The target was a SUF system NifU family Fe-S cluster assembly protein from Chloroflexota.

Target sequence: MGGMDDLYREQILEHHRTPHNFGQLAEPTISVDGRNPSCGDLITMQLQLDAEGLITDVAFSGRGCAISQASASLLTDELRGKRAEEITALGSPYVMELLGVEVGPSRIHCALLGLETTQKALATWRSKS

Starting binder sequence: NEEELVEILRRDPRRFREIMRAYIRAVGKGSPAVARLIRRLFRLIKDHRLRRRFLRILRRILQ

Computed backbone of the complex, before any changes:
């Protein structure tokens, strides 16, 4: 699927160059760091949640390879309006669909960093409530 | 025209799919004209929900 791969790669480049939701929330409900030990990527995921666990706002920041940054950017576009348990239930197939290209074994942890960091944030938030 | 196609995608995704499938079948999925149209539509669609719908539809057609 050469033509579709090119579009998804263009989307990855767009999200790497100009990431969506990049920055910081003024008073986040929860903020956690995630690290990829394989390549040293670091991401901070911040969420605003209401008392019922609805995600009302999101920001991410950090440094990493194009895959980890684009994955976080694409993911964060999907978080607003979702409940914490919906996001906790997601797995790697969801992230792979967002990226739309095959990710080799050496890049899997890069691809998943944003989702896993978000899920860590949600688990931390739940333990404090 | 490309703006009309985007509006059809927004309002009636099944009709959009049918139009694109017929066009791609008629012109050939390996054609430069198909590639140019798809890229123009991709760049025209800025809403992330609509773009995700667009990409899913085209992936199925070109599969």
């Amino acid at each position: 699927m050469g033509g579709m791969d090119d579009l998804y790669r263009e989307q990855i480049l767009e999200h790497h160059r100009t990431p969506h939701n990049f920055g910081q929330l003024a008073e986040p409900t929860i903020s956690v760091d995630g690290r990829n030990p394989s390549c040293g990527d670091l991401i901070t995921m911040q969420l605003q949640l209401d008392a019922e666990g609805l995600i009302t706002d999101v920001a991410f920041s950090g440094r990493g390879c194009a895959i980890s940054q684009a994955s976080a950017s694409l993911l964060t576009d999907e978080l607003r309006g979702k409940r914490a348990e919906e996001i906790t239930a997601l797995g790697s197939p969801y992230v792979m669909e967002l990226l739309g290209v095959e990710v080799g074994p050496s890049r899997i942890h890069c691809a998943l960093l944003g989702l896993e960091t978000t899920q860590k944030a949600l688990a931390t938030w739940r333990s404090k409530s | 025209n490309e703006e009309e196609l985007v509006e059809i995608l927004r309002r009636d995704p099944r009709r959009f799919r049918e139009i694109m499938r017929a066009y791609i079948r008629a012109v050939g999925k390996g054609s430069p004209a198909v590639a140019r149209l798809i890229r123009r539509l991709f760049r025209l669609i800025k809403d992330h929900r609509l773009r995700r719908r667009f990409l899913r539809i085209l992936r199925r057609i070109l599969q």

All structures and changes in binding described here were computed, and none was measured.

## Variant 1

The binder was changed from R to K at position 51, F to Y at 54, L to W at 55 and R to E at 56. The variant ranked far worse than the starting design, with no reliable binding pose. All these positions lay in helix 4, where R51 and R56 had formed salt bridges with target E14 and E97, L55 had rested against target L7 and Y8, and F54 had made no stable contact. Charge repulsion from E97 or crowding by tryptophan could have contributed.

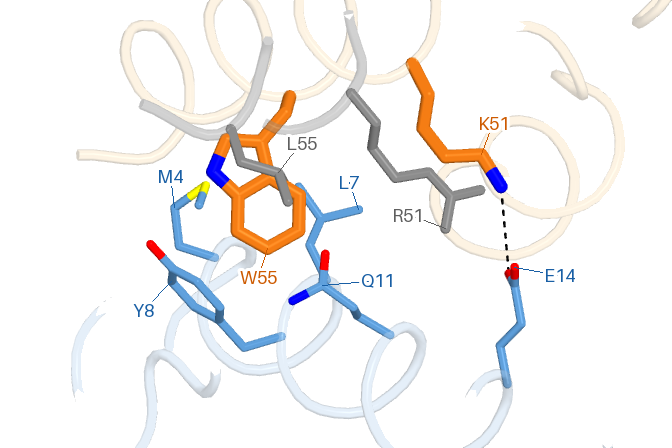
L to W at 55 and R to K at 51 near target M4, L7, Y8, Q11 and E14, with old side chains gray, new ones orange and target residues blue. Throughout, dashed lines are the polar contacts of just the one model drawn; the description keeps to bonds found in a majority of the models.

## Variant 2

Changing R to I at position 51 and R to Y at 59 was predicted to impair binding severely. The complex could not be modelled with confidence. Isoleucine could not reproduce the salt bridge to target E14, while tyrosine replaced an arginine that had lain against target Y8 and hydrogen-bonded to the backbone of target G100.

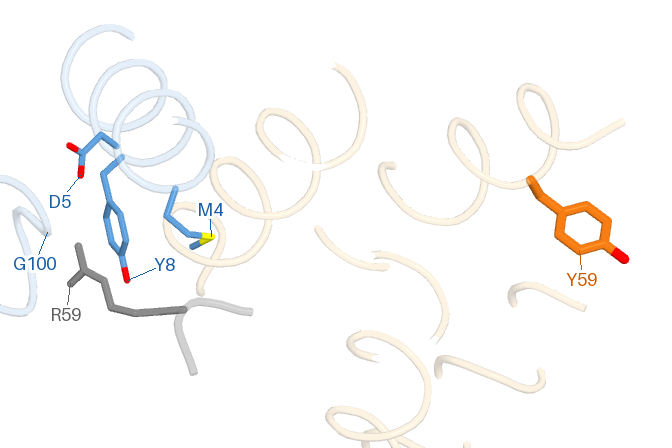
R to Y at 59, overlaid on the earlier pose, near target M4, D5, Y8 and G100.

## Variant 3

With H to Y at position 48 and L to M at 58, predicted affinity was lower. Y48 preserved the packing and backbone hydrogen bond with target D77, and M58 still met target M4. Elsewhere, binder R49 and R59 gained salt bridges with target E78 and D5, but binder I38 left target L7 and binder R52 left target Y94. These losses may have outweighed the new charge pairs.

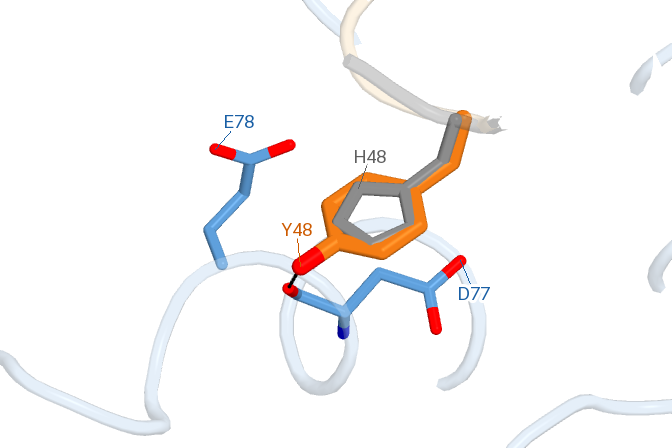
H to Y at 48 beside target D77 and E78.

## Variant 4

This variant combined R to N at position 39 with R to K at 43 and was far inferior by the score. No dependable pose emerged. Both helix 3 arginines had formed salt bridges with target E10, and R39 had also touched target L7. Asparagine is short and neutral, and lysine offers fewer hydrogen-bonding options than arginine, so the hold on E10 plausibly weakened.

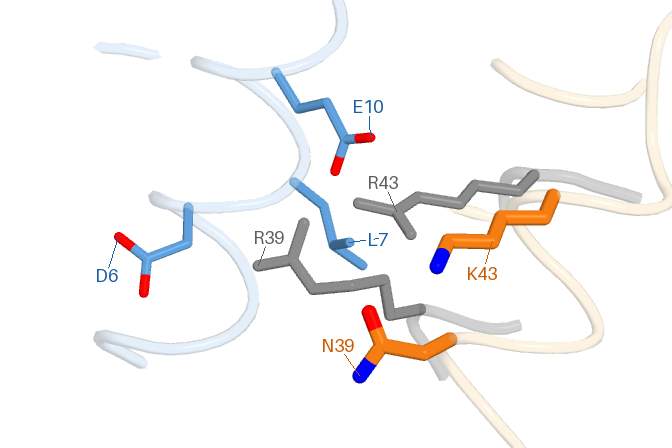
R to N at 39 and R to K at 43 near target D6, L7 and E10.

## Variant 5

R to T at position 56 and L to F at 62 left predicted affinity about the same. Threonine gave up the salt bridge with target E97, while phenylalanine maintained contact with target M4. Binder R52 also lost its bridge to E97, and binder R59 and Q63 lost packing against target G100 and M1. Pairing with E97 thus appeared dispensable in this setting. The starting design remained the running best.

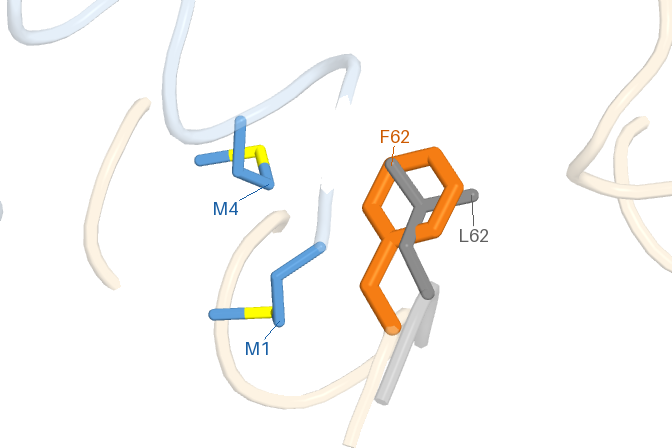
L to F at 62 beside target M1 and M4.

## Variant 6

The changes were R to Q at positions 39 and 43, L to Q at 55 and L to M at 58. The variant ranked far worse, and its placement on the target was uncertain. Neutral glutamines removed the charges facing target E10, and another put a polar amide where leucine had covered target L7 and Y8. Either effect could have mattered more than the conservative change beside target M4.

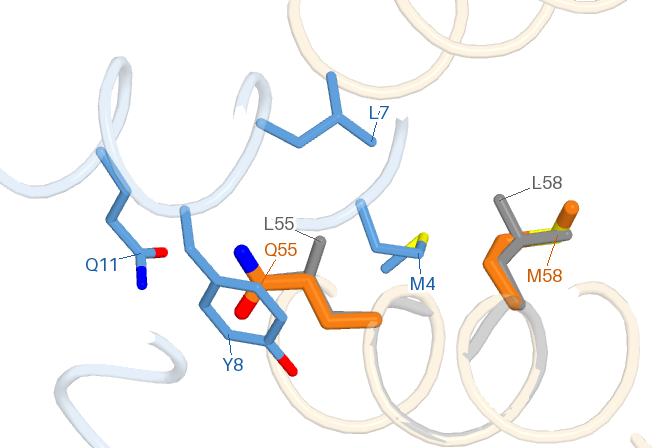
L to Q at 55 and L to M at 58, overlaid on the earlier pose, near target M4, L7, Y8 and Q11.

## Variant 7

Predicted affinity was much lower after R to N at position 43 and L to I at 58. No credible pose was obtained. Asparagine may have been too short to reach target E10, the former partner of R43. Isoleucine, which branches close to the backbone, may have suited the helix and target M4 less well than leucine.

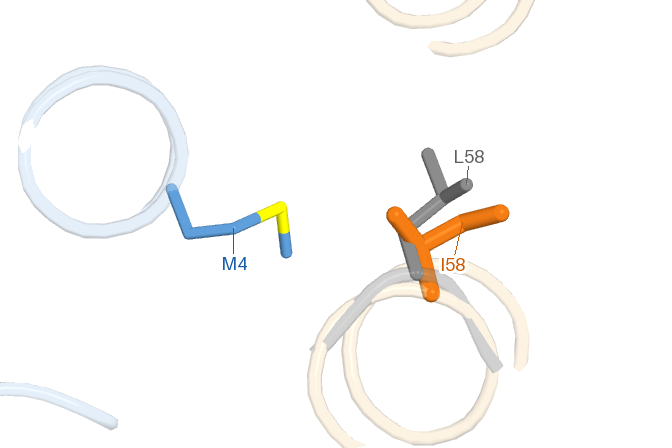
L to I at 58 beside target M4.

## Variant 8

R to H at position 43, together with H to P at 48, was predicted to improve binding. H43 replaced the salt bridge to target E10 with a hydrogen bond. P48 stayed against target D77 but lost the hydrogen bond to its backbone. Neighbouring binder R49 now hydrogen-bonded to the backbones of target D77 and E78 and lay against E78, while binder I38 and Q63 lost touch with target L7 and M1.

Proline is often accommodated at the start of a helix and may have helped position R49, although neither change was tested alone. This variant became the running best.

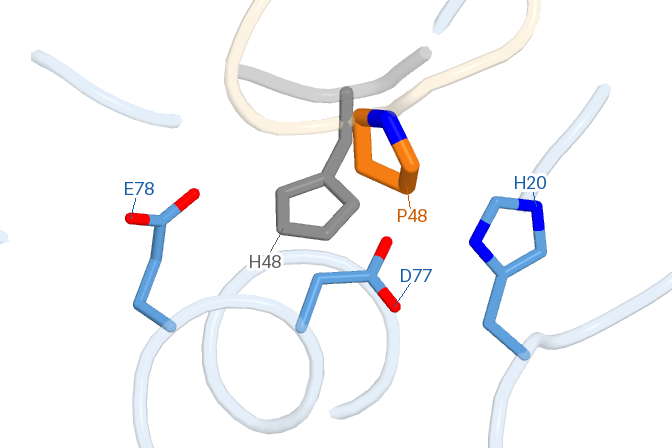
H to P at 48 near target H20, D77 and E78.

## Variant 9

The running best received E to R at position 18 and G to E at 30, and the result was superior by the score. Position 18, in helix 2, made no lasting target contact with either side chain. In a loop, the new E30 only grazed target M1, and binder R49 lost a salt bridge with target E78. The contacts did not explain the gain. Both changes were carried forward.

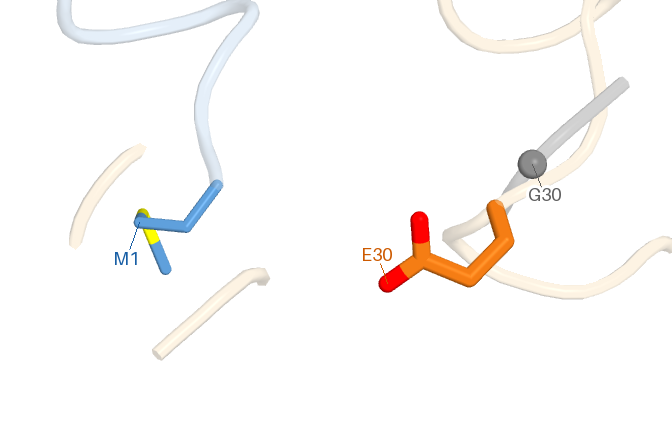
G to E at 30 near target M1.

## Variant 10

Combining V to I at position 6, A to V at 33, F to Y at 42 and R to L at 51 gave a far worse ranking. The model found no convincing pose. Positions 6 and 33 had been outside the interface, whereas F42 had lain across target L7, E10 and Q11, and R51 had paired with target E14. An added hydroxyl in a snug site and a lost charge pair were both possible causes.

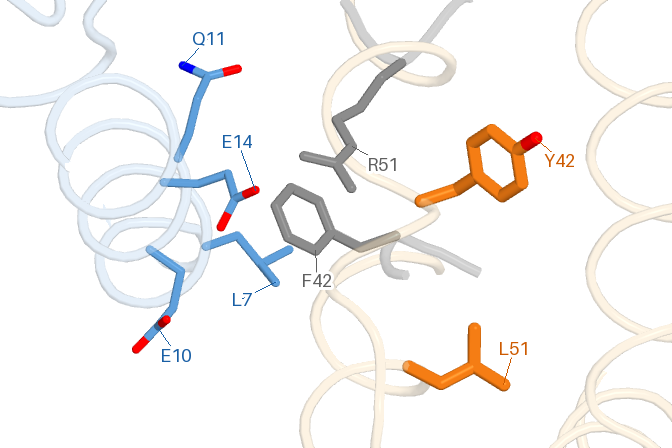
F to Y at 42 and R to L at 51 near target L7, E10, Q11 and E14.

## Variant 11

Predicted affinity was higher with R to A at position 14, I to V at 24, V to H at 27 and L to M at 58. The helix 2 positions, 14, 24 and 27, had no persistent target contact before or after. M58 met target M4, as leucine had. Since methionine here had also appeared in variants that ranked worse, it could not be credited, and the contacts left the gain unexplained. This variant became the running best.

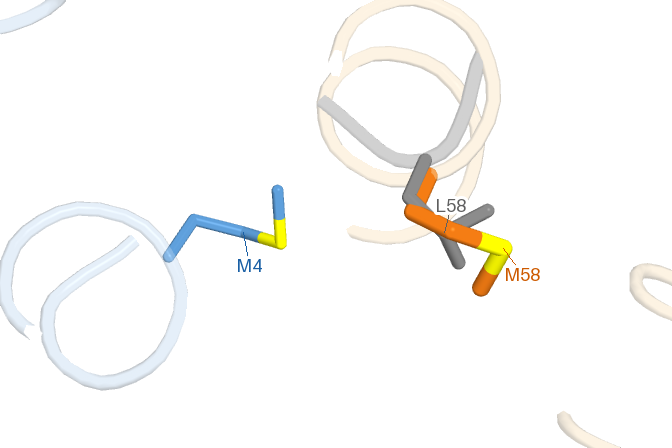
L to M at 58 beside target M4.

## Variant 12

R to V at position 39, P to N at 48, R to K at 59 and Q to F at 63 were together predicted to impair binding greatly. No trustworthy pose remained. Valine could not bridge to target E10, and asparagine replaced the proline against target D77. Q63 had merely brushed target M1, but R59 had contacted target M1, Y8 and G100 and paired with target D5. Lysine kept the charge but lacked the flat guanidinium group that may have supported this network.

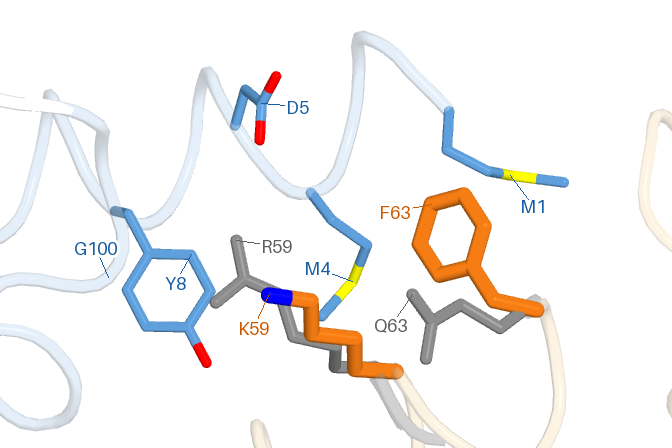
R to K at 59 and Q to F at 63 near target M1, M4, D5, Y8 and G100.

## Variant 13

Changing L to F at both positions 55 and 62 made the design inferior by the score. F55 retained contact with target M4, L7 and Y8 and also reached target Q11, while F62 stayed on M4. Binder I38 and R39 gained contact with target L7, and binder F42 with target E14. However, binder R59 lost target D5 and Y8, and binder R56 no longer lay against target E97. The larger rings may have shifted helix 4 at the expense of these arginines.

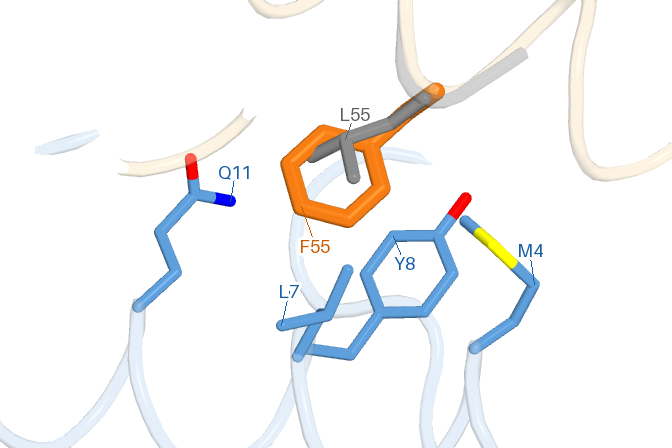
L to F at 55 near target M4, L7, Y8 and Q11.

## Variant 14

With P to H at position 48 and R to L at 51, the variant ranked worse. H48 touched target H20 as well as D77, but L51 gave up the salt bridge with target E14 and scarcely reached target Q11. Binder R49 gained a bridge to target E78, while binder F42 and R56 lost packing against target Q11 and E97. The E14 bridge was therefore not required for a pose, though its loss or that of the proline could explain the decline.

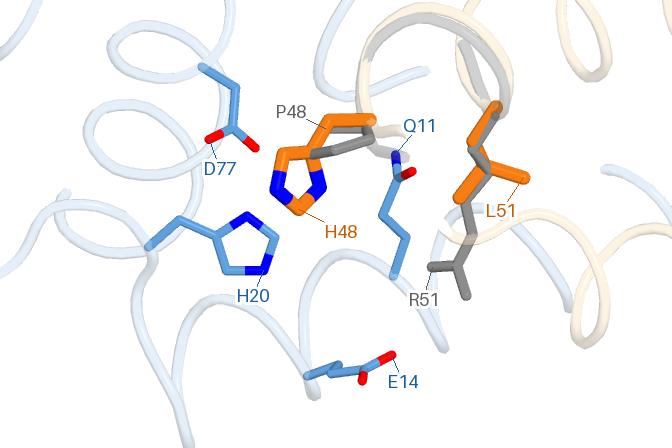
P to H at 48 and R to L at 51 near target Q11, E14, H20 and D77.

## Variant 15

This variant carried R to T at position 52, L to V at 55, R to N at 59 and Q to E at 63. Predicted affinity was far lower, and the pose was unreliable. R52 had bridged target E78 and E97, hydrogen-bonded to target Y94 and rested on Y94 and L98, a span that threonine was unlikely to match. Shorter side chains at 55 and 59 probably also reduced coverage of target Y8, while position 63 had been marginal.

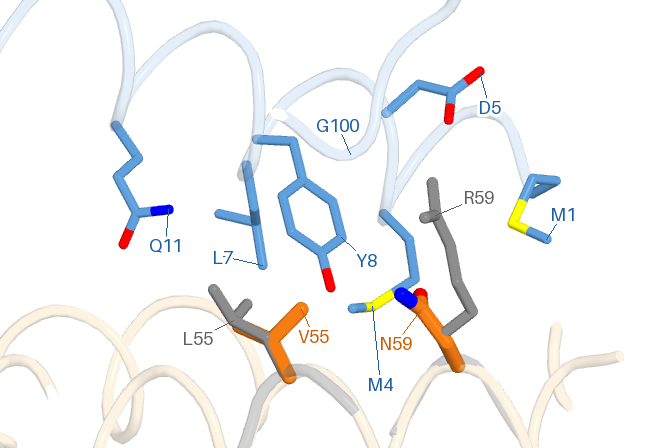
R to N at 59 and L to V at 55, overlaid on the earlier pose, near target M1, M4, D5, L7, Y8, Q11 and G100.

## Variant 16

F to M at position 42 and L to A at 55 were predicted to impair binding sharply. The binder could not be placed with confidence. F42 and L55 had both covered target L7, from helices 3 and 4 respectively. Replacing the ring with a flexible chain and trimming leucine to a methyl group probably left this hydrophobic patch poorly filled.

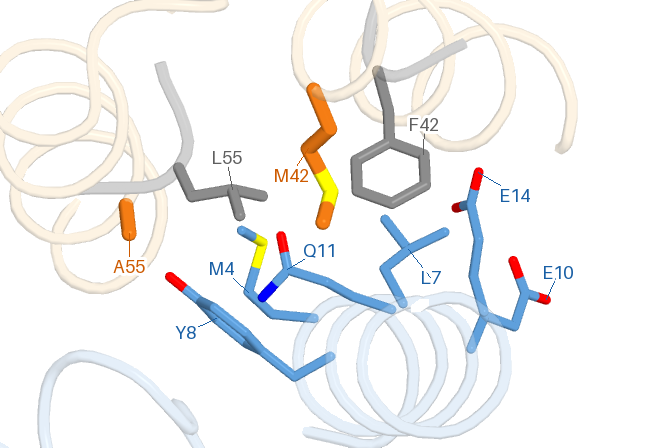
F to M at 42 and L to A at 55 near target M4, L7, Y8, E10, Q11 and E14.

## Variant 17

After L to T at position 55 and R to W at 59, the design was far inferior by the score. It had no well-defined pose. Threonine is smaller and more polar than the leucine that had covered target M4, L7 and Y8, and tryptophan could not form the salt bridge with target D5. Their separate effects were not resolved.

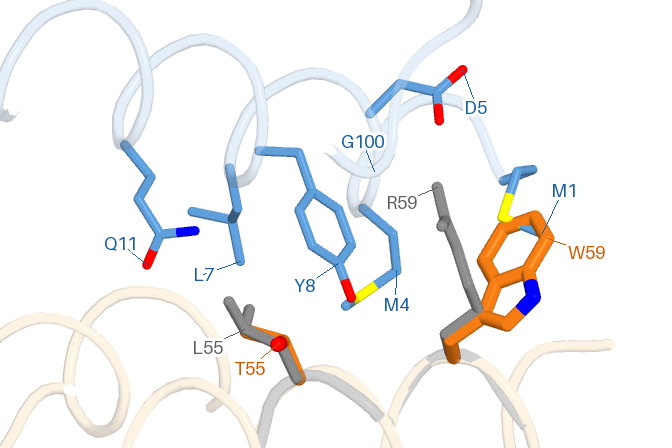
R to W at 59 and L to T at 55, overlaid on the earlier pose, near target M1, M4, D5, L7, Y8, Q11 and G100.

## Final design

Variant 11 was the best overall. It ranked far better than the starting design and had a confidently predicted interface. It carried R to A at position 14, E to R at 18, I to V at 24, V to H at 27, G to E at 30, R to H at 43, H to P at 48 and L to M at 58.

Final binder sequence: NEEELVEILRRDPARFRRIMRAYVRAHGKESPAVARLIRRLFHLIKDPRLRRRFLRIMRRILQ

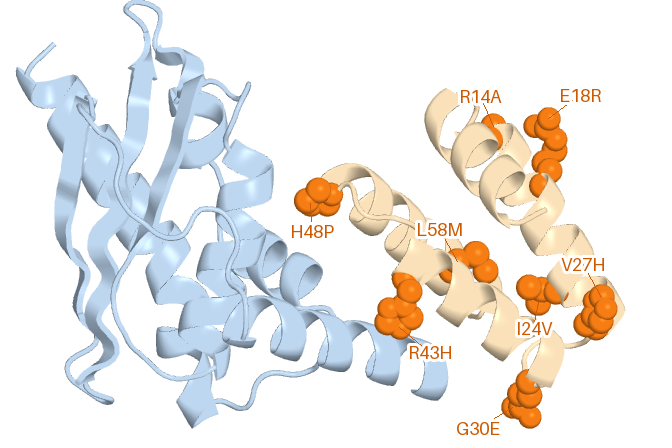
The final complex, with the target pale blue, the binder pale orange and side chains that differ from the start as orange spheres.

## What the predictions favored

The predictions favored hydrophobic side chains from binder helices 3 and 4 over target M4, L7 and Y8: phenylalanine at 42, leucine at 55, and methionine or leucine at 58. Position 62 kept its contact with M4 as either leucine or phenylalanine.

Around this patch, they favored arginines facing the target's acidic residues, with binder R39 at E10, R51 at E14, R52 at E78 and E97, and R59 at D5. R52 and R59 also lay against target Y94 and Y8, respectively, which suggested that length and shape mattered along with charge. Proline at 48 and histidine at 43 were favored as a pair, accompanied by hydrogen bonds from binder R49 to the target backbone around D77 and E78. The salt bridge from binder R56 appeared less important.

The changes to avoid were smaller, polar or aromatic replacements for L55, and substitutions of binder R39, F42, R51, R52 or R59. Every variant containing one ranked worse, although each carried other changes too, so these preferences remained inferences.